# Reshaping a nanobody against a bacterial acylphosphatase

The surface this nanobody covers is a largely helical patch on an acylphosphatase from a Spirochaetota bacterium, where charged side chains lie beside an exposed aromatic ring and a small alanine. All structures and outcomes here are computed, and none is measured.

Target sequence: MPGVRKHLIIRGRVQGVFYRVSFQERAFALDVTGWVKNNYEGSVEAVIEGSEGSIDKLIKWCYHGPRGASVTDVEVKSEEHTGSFNTLSIKHGGW

Starting nanobody: QVQLQESGGGLVQPGGSLRLSCAASGSTSSISPMGWYRQTPGNQRELVATIYSDGGTDYADSLKGRFTISRENAENTVYLQMNSLKPEDTAIYYCKYSAFRGERPLGSYWGQGTQVTVSS

Predicted starting complex, target first:
């Protein structure tokens, strides 16, 4: 069956706590592709594609994050699956 | 450049238990996740369990607490304890190693698989 695509905004104390690296590890192990980045205002943003089960597991983890994170909100928006990603990339460019 | 060696499969009666092990060797990293997948003929591999570098785990929902993944802290060896086995658990079980170097995923490595057969 075709995969699922979700757009995430993760808010709280989520930068400077290895959130993106931990996110990537779990995504890679779950065969979830897409990207994750820090936003200028302090949130972490991601777009992810994968099987429904894998995406659900990753999102459940996002509500907790790594040690040192304090997640206050996870905004989730469904999007149309495109299949355009090969891996889960960490975006480092820009503010 | 990672090699995986699986063991512990075999024939077992319904209700029985098996313990699978998978040792990773070669260019391994302590932060790389490891896991177990299973496959029946004509179907794609499905996740059974994954253990992450921080000790966190994920399981397929269908297992209902019957399987437990664990890892030796000092080694790249992962175990799958399978209890209360049912005929529907019959499959080839594959070990997966999700290789990382720093923040860069390098690729997935798979074992050759070990057969688990649950039958009278």
């Amino acid at each position: 069956m075709p995969g699922v695509r979700k757009h995430l905004i993760i808010r709280g104390r989520v930068q400077g706590v290895f959130y993106r690296v931990s996110f990537q590890e779990r995504a890679f192990a779950l065969d979830v592709t897409g990207w994750v980045k820090n936003n200028y205002e302090g949130s972490v943003e991601a777009v992810i594609e994968g099987s429904e089960g894998s995406i659900d597991k990753l999102i459940k983890w996002c509500y907790h994050g790594p040690r040192g994170a304090s997640v206050t909100d996870v905004e989730v928006k469904s999007e149309e699956h495109t299949g355009s990603f090969n891996t889960l990339s960490i975006k480092h460019g820009g503010w | 450049q990672v090699q995986l060696q699986e063991s512990g499969g075999g024939l077992v009666q319904p209700g029985g238990s098996l313990r699978l092990s998978c040792a990773a060797s070669g260019s391994t990293s302590s932060i790389s996740p490891m896991g177990w997948y299973r496959q029946t003929p004509g179907n794609q591999r499905e996740l059974v369990a994954t253990i992450y570098s921080d000790g966190g785990t994920d399981y397929a929902d269908s297992l209902k607490g019957r399987f437990t993944i664990s890892r030796e802290n000092a080694e790249n060896t992962v175990y799958l304890q399978m209890n209360s086995l049912k005929p529907e658990d019959t499959a080839i079980y594959y070990c997966k190693y999700s290789a990382f170097r720093g923040e860069r995923p390098l690729g997935s490595y798979w074992g050759q698989g070990t057969q688990v057969t649950v039958s009278s």

Residues are numbered sequentially along each chain, without an antibody numbering scheme.

At the start, the binder's P33 in CDR1 and Y52 in CDR2 lie against the target's A29. In CDR2, S53 hydrogen-bonds to the target's E25 and D54 pairs with its R26. The CDR3 residues S98, F100 and P105 gather around the target's F28. At the edge, the binder's Y59 backbone and framework D61 hold the target's K57.

## 1. F100T/G107L

Once F100T/G107L is made in CDR3, the binder is predicted to grip the target more loosely than the starting design does. F100 covers the target's E25 and F28, whereas the smaller threonine keeps F28 and hydrogen-bonds to T87. L107 finds no lasting partner. The binder shifts, and its Y37 loses a hydrogen bond to the target's A29 backbone. The starting design stays.

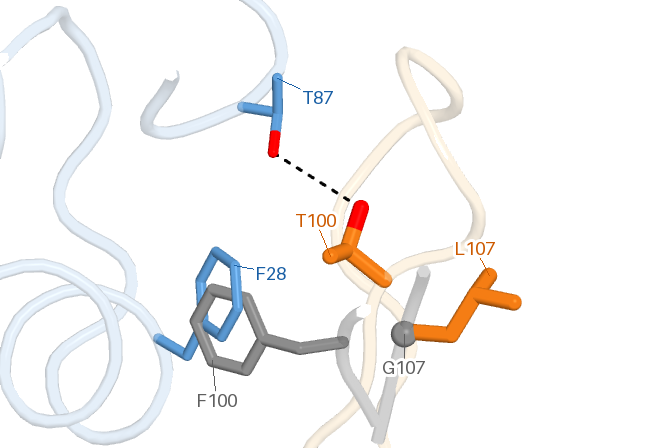
F100T/G107L near the target's F28 and T87, with the old binder laid onto the new pose, old side chains gray, new ones orange and target residues blue. These views use one predicted model apiece and draw its polar contacts as dashes; the text follows the consensus of the predictions, so the two can differ.

## 2. S53V/D54S/F100L

Our model suggests that S53V/D54S/F100L hinders recognition of the target. Valine keeps the backbone hydrogen bond to the target's E25 but lacks serine's hydroxyl for a side-chain bond, and S54 gives up the salt bridge to R26. L100 preserves the ring's contacts, so the polar losses in CDR2 are the likelier cause.

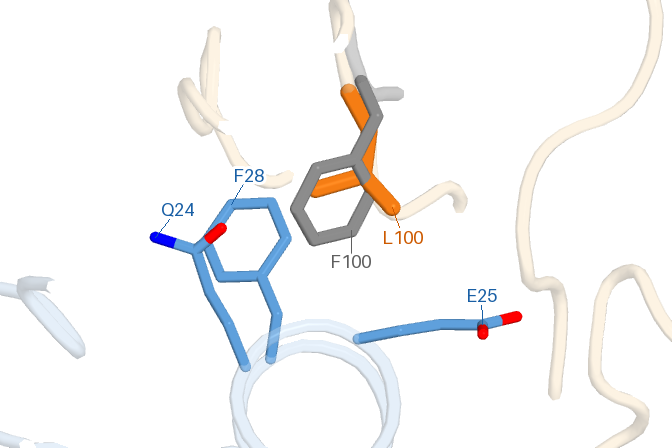
F100L beside the target's Q24, E25 and F28.

## 3. P33F/Y52F/S98F

As a variant of the starting design, P33F/Y52F/S98F is a stronger predicted binder. F33 retains proline's contacts with the target's E25 and A29 and also reaches F28. F52 adds E25 to its contacts with R26 and A29, while F98 sets a ring against F28 in place of a small serine. The binder's D58 also forms a salt bridge with the target's K57. Burying more nonpolar surface plausibly helps, though no single change can be credited. All three carry forward.

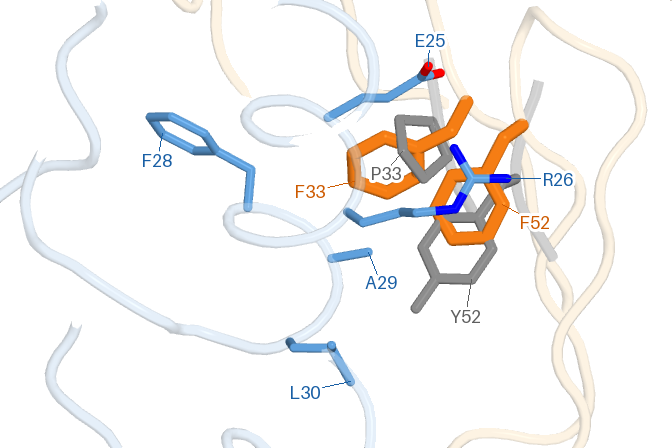
Y52F and P33F with the target's E25, R26, F28, A29 and L30.

## 4. G56K/F100I

With G56K/F100I, the binder is expected to grip far more loosely than the best design so far. The model cannot place it reliably, so explanations are tentative. Lysine brings positive charge to a CDR2 position that grazes the target's R26, and isoleucine removes a ring spanning Q24, E25 and F28.

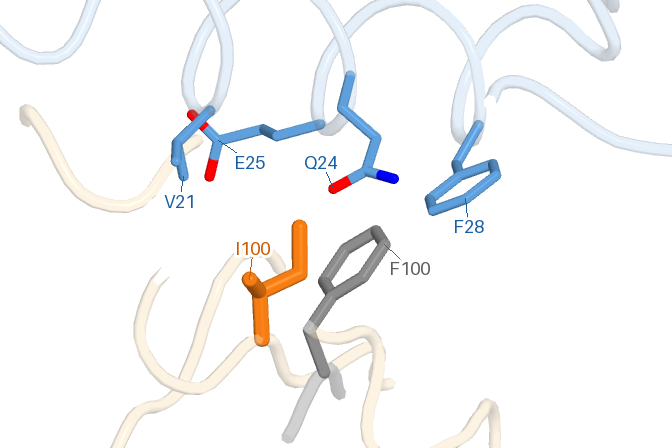
F100I with the target's V21, Q24, E25 and F28.

## 5. F52I/S53A/G56L

The model suggests that F52I/S53A/G56L severely hinders recognition. No dependable binding geometry emerges. These CDR2 changes remove the ring lying over the target's E25, R26 and A29, delete the hydroxyl bonded to E25, and add bulk near R26. Any of them could be responsible.

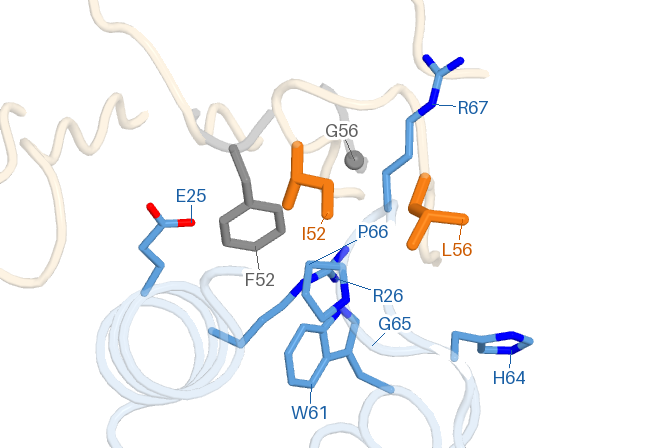
F52I and G56L near the target's E25, R26, W61 and P66.

## 6. D58P/E103D

D58P/E103D is a much weaker predicted binder than the best design so far. Its placement is uncertain. Proline cannot keep D58's salt bridge to the target's K57 and may strain the backbone. In CDR3, E103 reaches the target's Q24, I90 and H92, and the shorter aspartate may fall short.

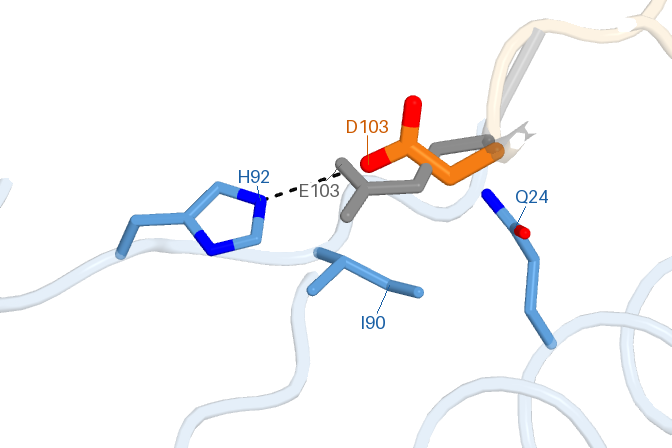
E103D with the target's Q24, I90 and H92.

## 7. S32R/F33L/D54E

Once S32R/F33L/D54E is made, the predicted grip is far looser. In CDR1, R32 gains a salt bridge to the target's E25 and a hydrogen bond to Q24, but L33 loses the ring's contacts with F28 and A29. E54 still pairs with R26 while bringing its negative charge close to E25. The salt bridges to the target's K57 also disappear, so the losses seem to outweigh the new ion pair.

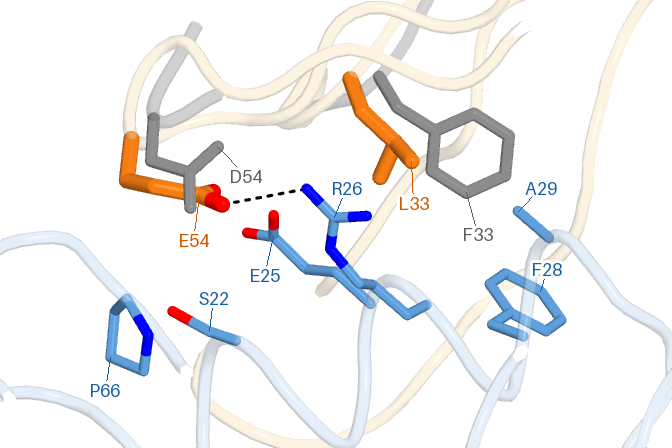
F33L and D54E among the target's E25, R26, F28 and A29.

## 8. F33K/D54N/G56Y

Our model suggests that F33K/D54N/G56Y greatly impairs recognition. It settles on no trustworthy arrangement. Lysine puts a charge where a ring covers the target's F28 and A29, asparagine removes the charge paired with R26, and tyrosine may crowd the space glycine leaves beside that arginine.

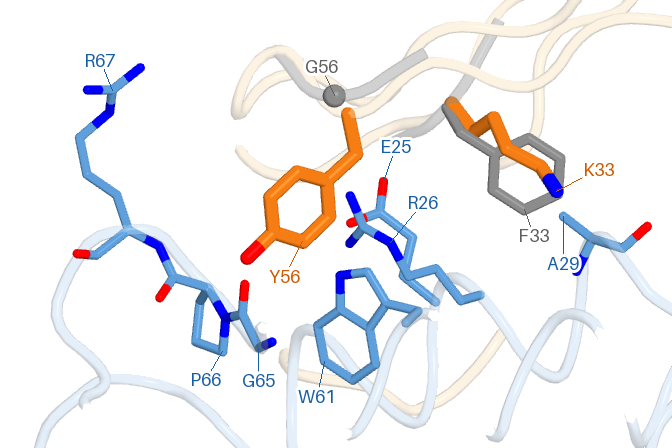
F33K and G56Y, laid onto the earlier design's pose, near the target's E25, R26 and A29.

## 9. S32R/F33Y/F98W

As a variant of the best design so far, S32R/F33Y/F98W is a weaker predicted binder. R32 again pairs with the target's E25, and W98 stays against F28. Y33 hydrogen-bonds to the E25 backbone but leaves F28 and A29, and the binder's D61 loses the target's K57. The new polar bonds apparently do not repay those losses.

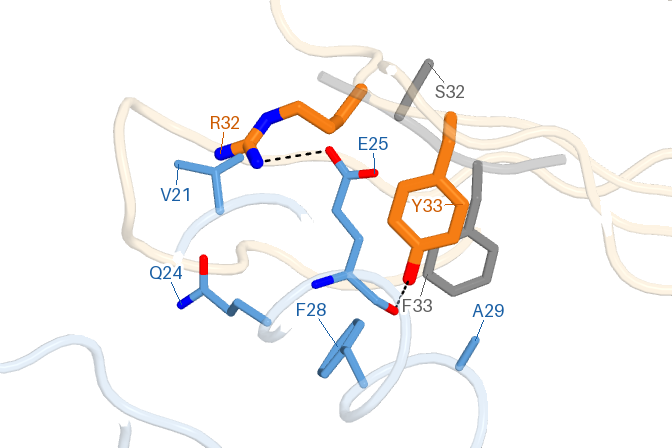
F33Y and S32R with the target's Q24, E25, F28 and A29.

## 10. F33K/F52L/D58Y

With F33K/F52L/D58Y, the binder is expected to hold the target far more loosely. The complex is too uncertain to read new contacts from. Both rings over the target's E25 and A29 are gone, along with the charge that D58 offers K57, which may leave too little to anchor the binder.

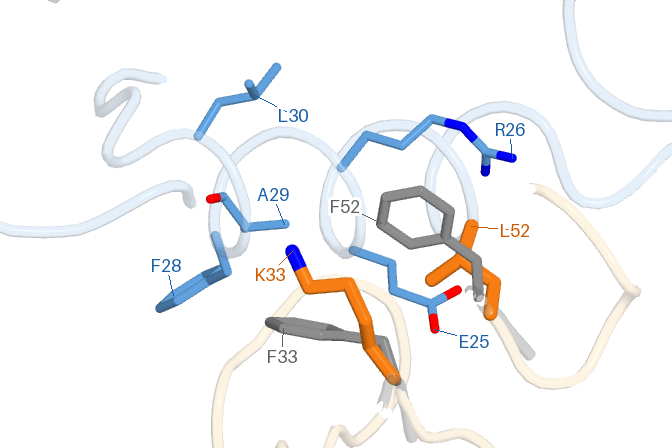
F33K and F52L, laid onto the earlier design's pose, beside the target's E25, R26, F28 and A29.

## 11. F33W/F52I/G56A

The model suggests that F33W/F52I/G56A strongly hinders recognition. The binder adopts a different pose: W33 meets the target's V21, Q24 and E25, I52 moves to I90, and A56 grazes R20. Enlarging one ring while removing its neighbor probably spoils their joint fit around the target's A29.

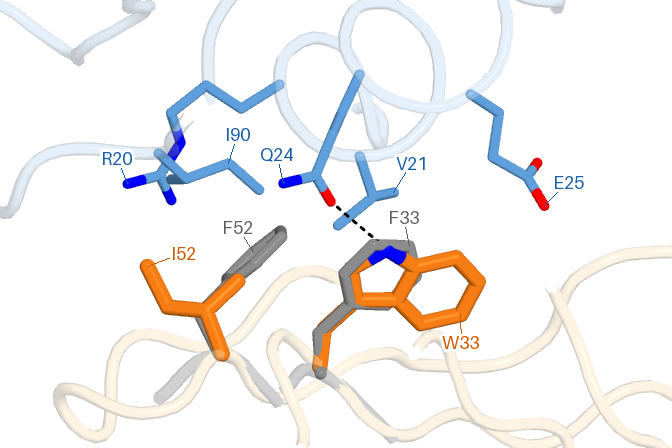
F33W and F52I near the target's V21, Q24, E25 and I90, with the old binder laid onto the new pose.

## 12. F33Y/F100Y

F33Y/F100Y is a far weaker predicted binder than the best design so far. Each change adds only a hydroxyl, yet Y33 loses the target's F28 and Y100 loses Q24. The salt bridges to K57 vanish, as does the bond from the binder's E103 to the target's Q24. Y33 also leaves F28 in variant 9, making it a suspect, though the two changes are not separated.

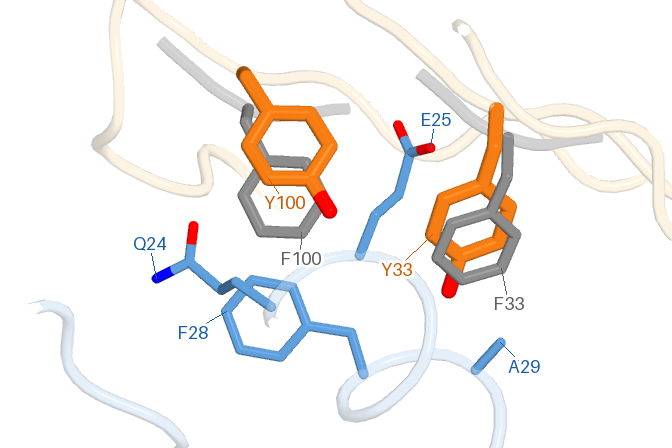
F33Y and F100Y with the target's Q24, E25, F28 and A29.

## 13. G56S/L106V

Once G56S/L106V is made, the binder is predicted to grip more tightly than the best design so far. Where glycine only brushes the target's R26, serine hydrogen-bonds to it, although D54's salt bridge to R26 lapses. The framework's Y37 regains the target's A29 backbone and L47 settles against A29 and L30, while F33 slips off F28. Position 106 in CDR3 has no stable contact before or after, so serine is the likelier contributor. Both changes carry forward.

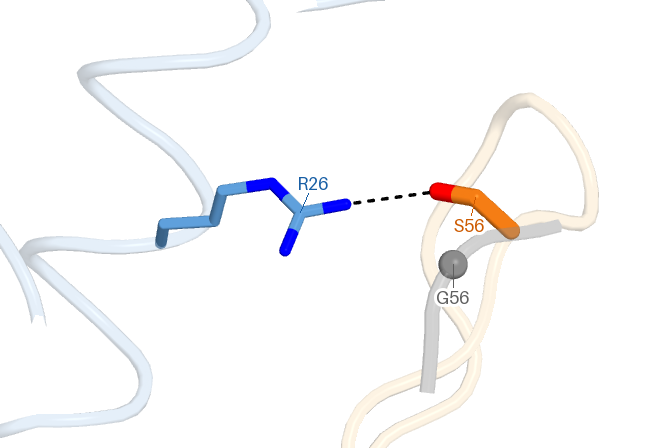
G56S beside the target's R26.

## 14. F52R/S53W/P105L

Our model suggests that F52R/S53W/P105L sharply reduces recognition. It yields no reliable complex. Arginine brings like charge toward the target's R26, tryptophan replaces a small hydrogen-bond partner of E25, and leucine removes a proline that rests on F28 and may stiffen CDR3.

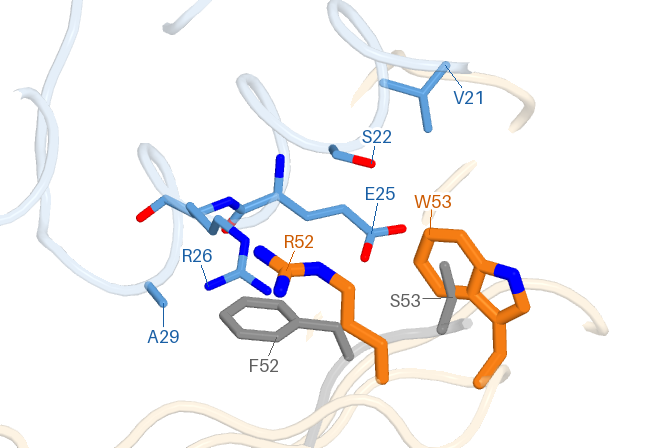
F52R and S53W, laid onto the earlier design's pose, near the target's E25, R26 and A29.

## 15. F52I/D58E/F98L

As a variant of the best design so far, F52I/D58E/F98L is a much weaker predicted binder. Its position on the target is unresolved. Glutamate preserves the charge facing the target's K57, so suspicion falls more on the aliphatic side chains replacing the rings over A29 and F28.

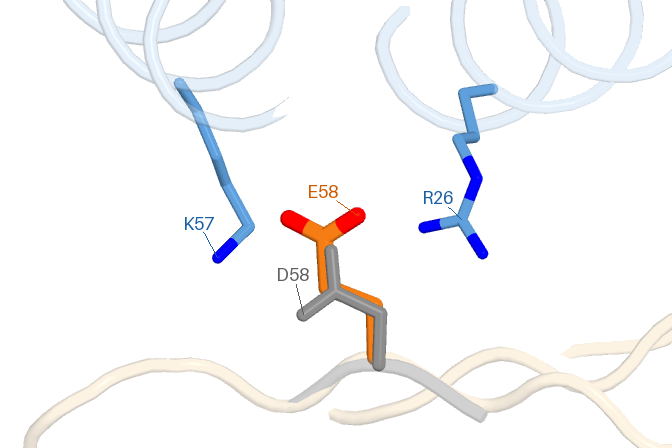
D58E, laid onto the earlier design's pose, with the target's R26 and K57.

## 16. T50V/S53G/F98Y

With T50V/S53G/F98Y, the predicted grip is far looser. In CDR2, V50 makes fuller contact with the target's A29, and in CDR3, Y98 stays on F28. G53, however, loses both backbone and side-chain hydrogen bonding to E25, and the binder's L47 leaves the target's A29 and L30. Losing the serine anchor is a plausible cause.

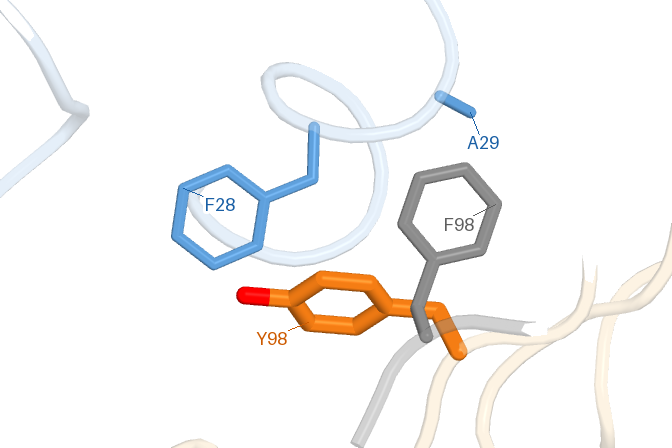
F98Y with the target's F28 and A29.

## 17. I31Y/D58L/F100Y

The model suggests that I31Y/D58L/F100Y enhances recognition of the target. In CDR1, Y31 hydrogen-bonds to the target's E25, which isoleucine only skims. L58 trades the salt bridge for nonpolar contact with the target's L30 and K57, whose charge still has the binder's D61 as a partner. Y100 keeps F28 but loses Q24. It also appears in the much weaker variant 12, so its companions may supply the gain. All three carry forward.

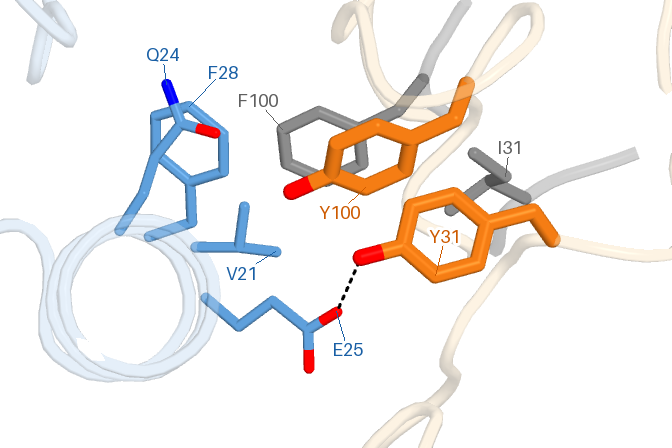
F100Y and I31Y with the target's V21, Q24, E25 and F28.

## What the target wants from a binder

The best design overall is variant 17, which carries I31Y/P33F/Y52F/G56S/D58L/S98F/F100Y/L106V. It is predicted to bind far better than the start, with a confidently modelled interface.

Final nanobody: QVQLQESGGGLVQPGGSLRLSCAASGSTSSYSFMGWYRQTPGNQRELVATIFSDGSTLYADSLKGRFTISRENAENTVYLQMNSLKPEDTAIYYCKYFAYRGERPVGSYWGQGTQVTVSS

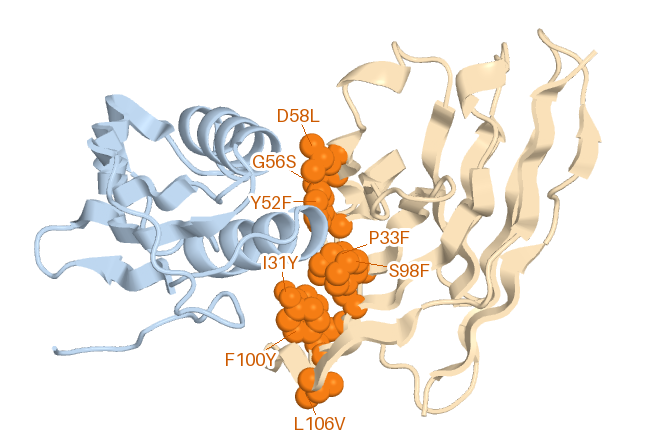
The final complex, with the target pale blue, the binder pale orange and side chains that differ from the start as orange spheres.

The predictions favor an aromatic core over the target's E25, F28 and A29: phenylalanine at binder positions 33, 52 and 98, backed by a ring at 100 and proline at 105. Around it, they favor hydroxyls, with Y31 and S53 bonding to the target's E25, S56 to its R26, and Y37 to its A29 backbone. At the edge, leucine at 58 suits the target's L30 and K57 while the binder's Y59 backbone and D61 hold the lysine.

The predictions disfavor swapping the core phenylalanines for aliphatic, charged or larger aromatic side chains, replacing S53, or putting bulk at 56. Every variant changes several residues, so these preferences are inferred from combinations.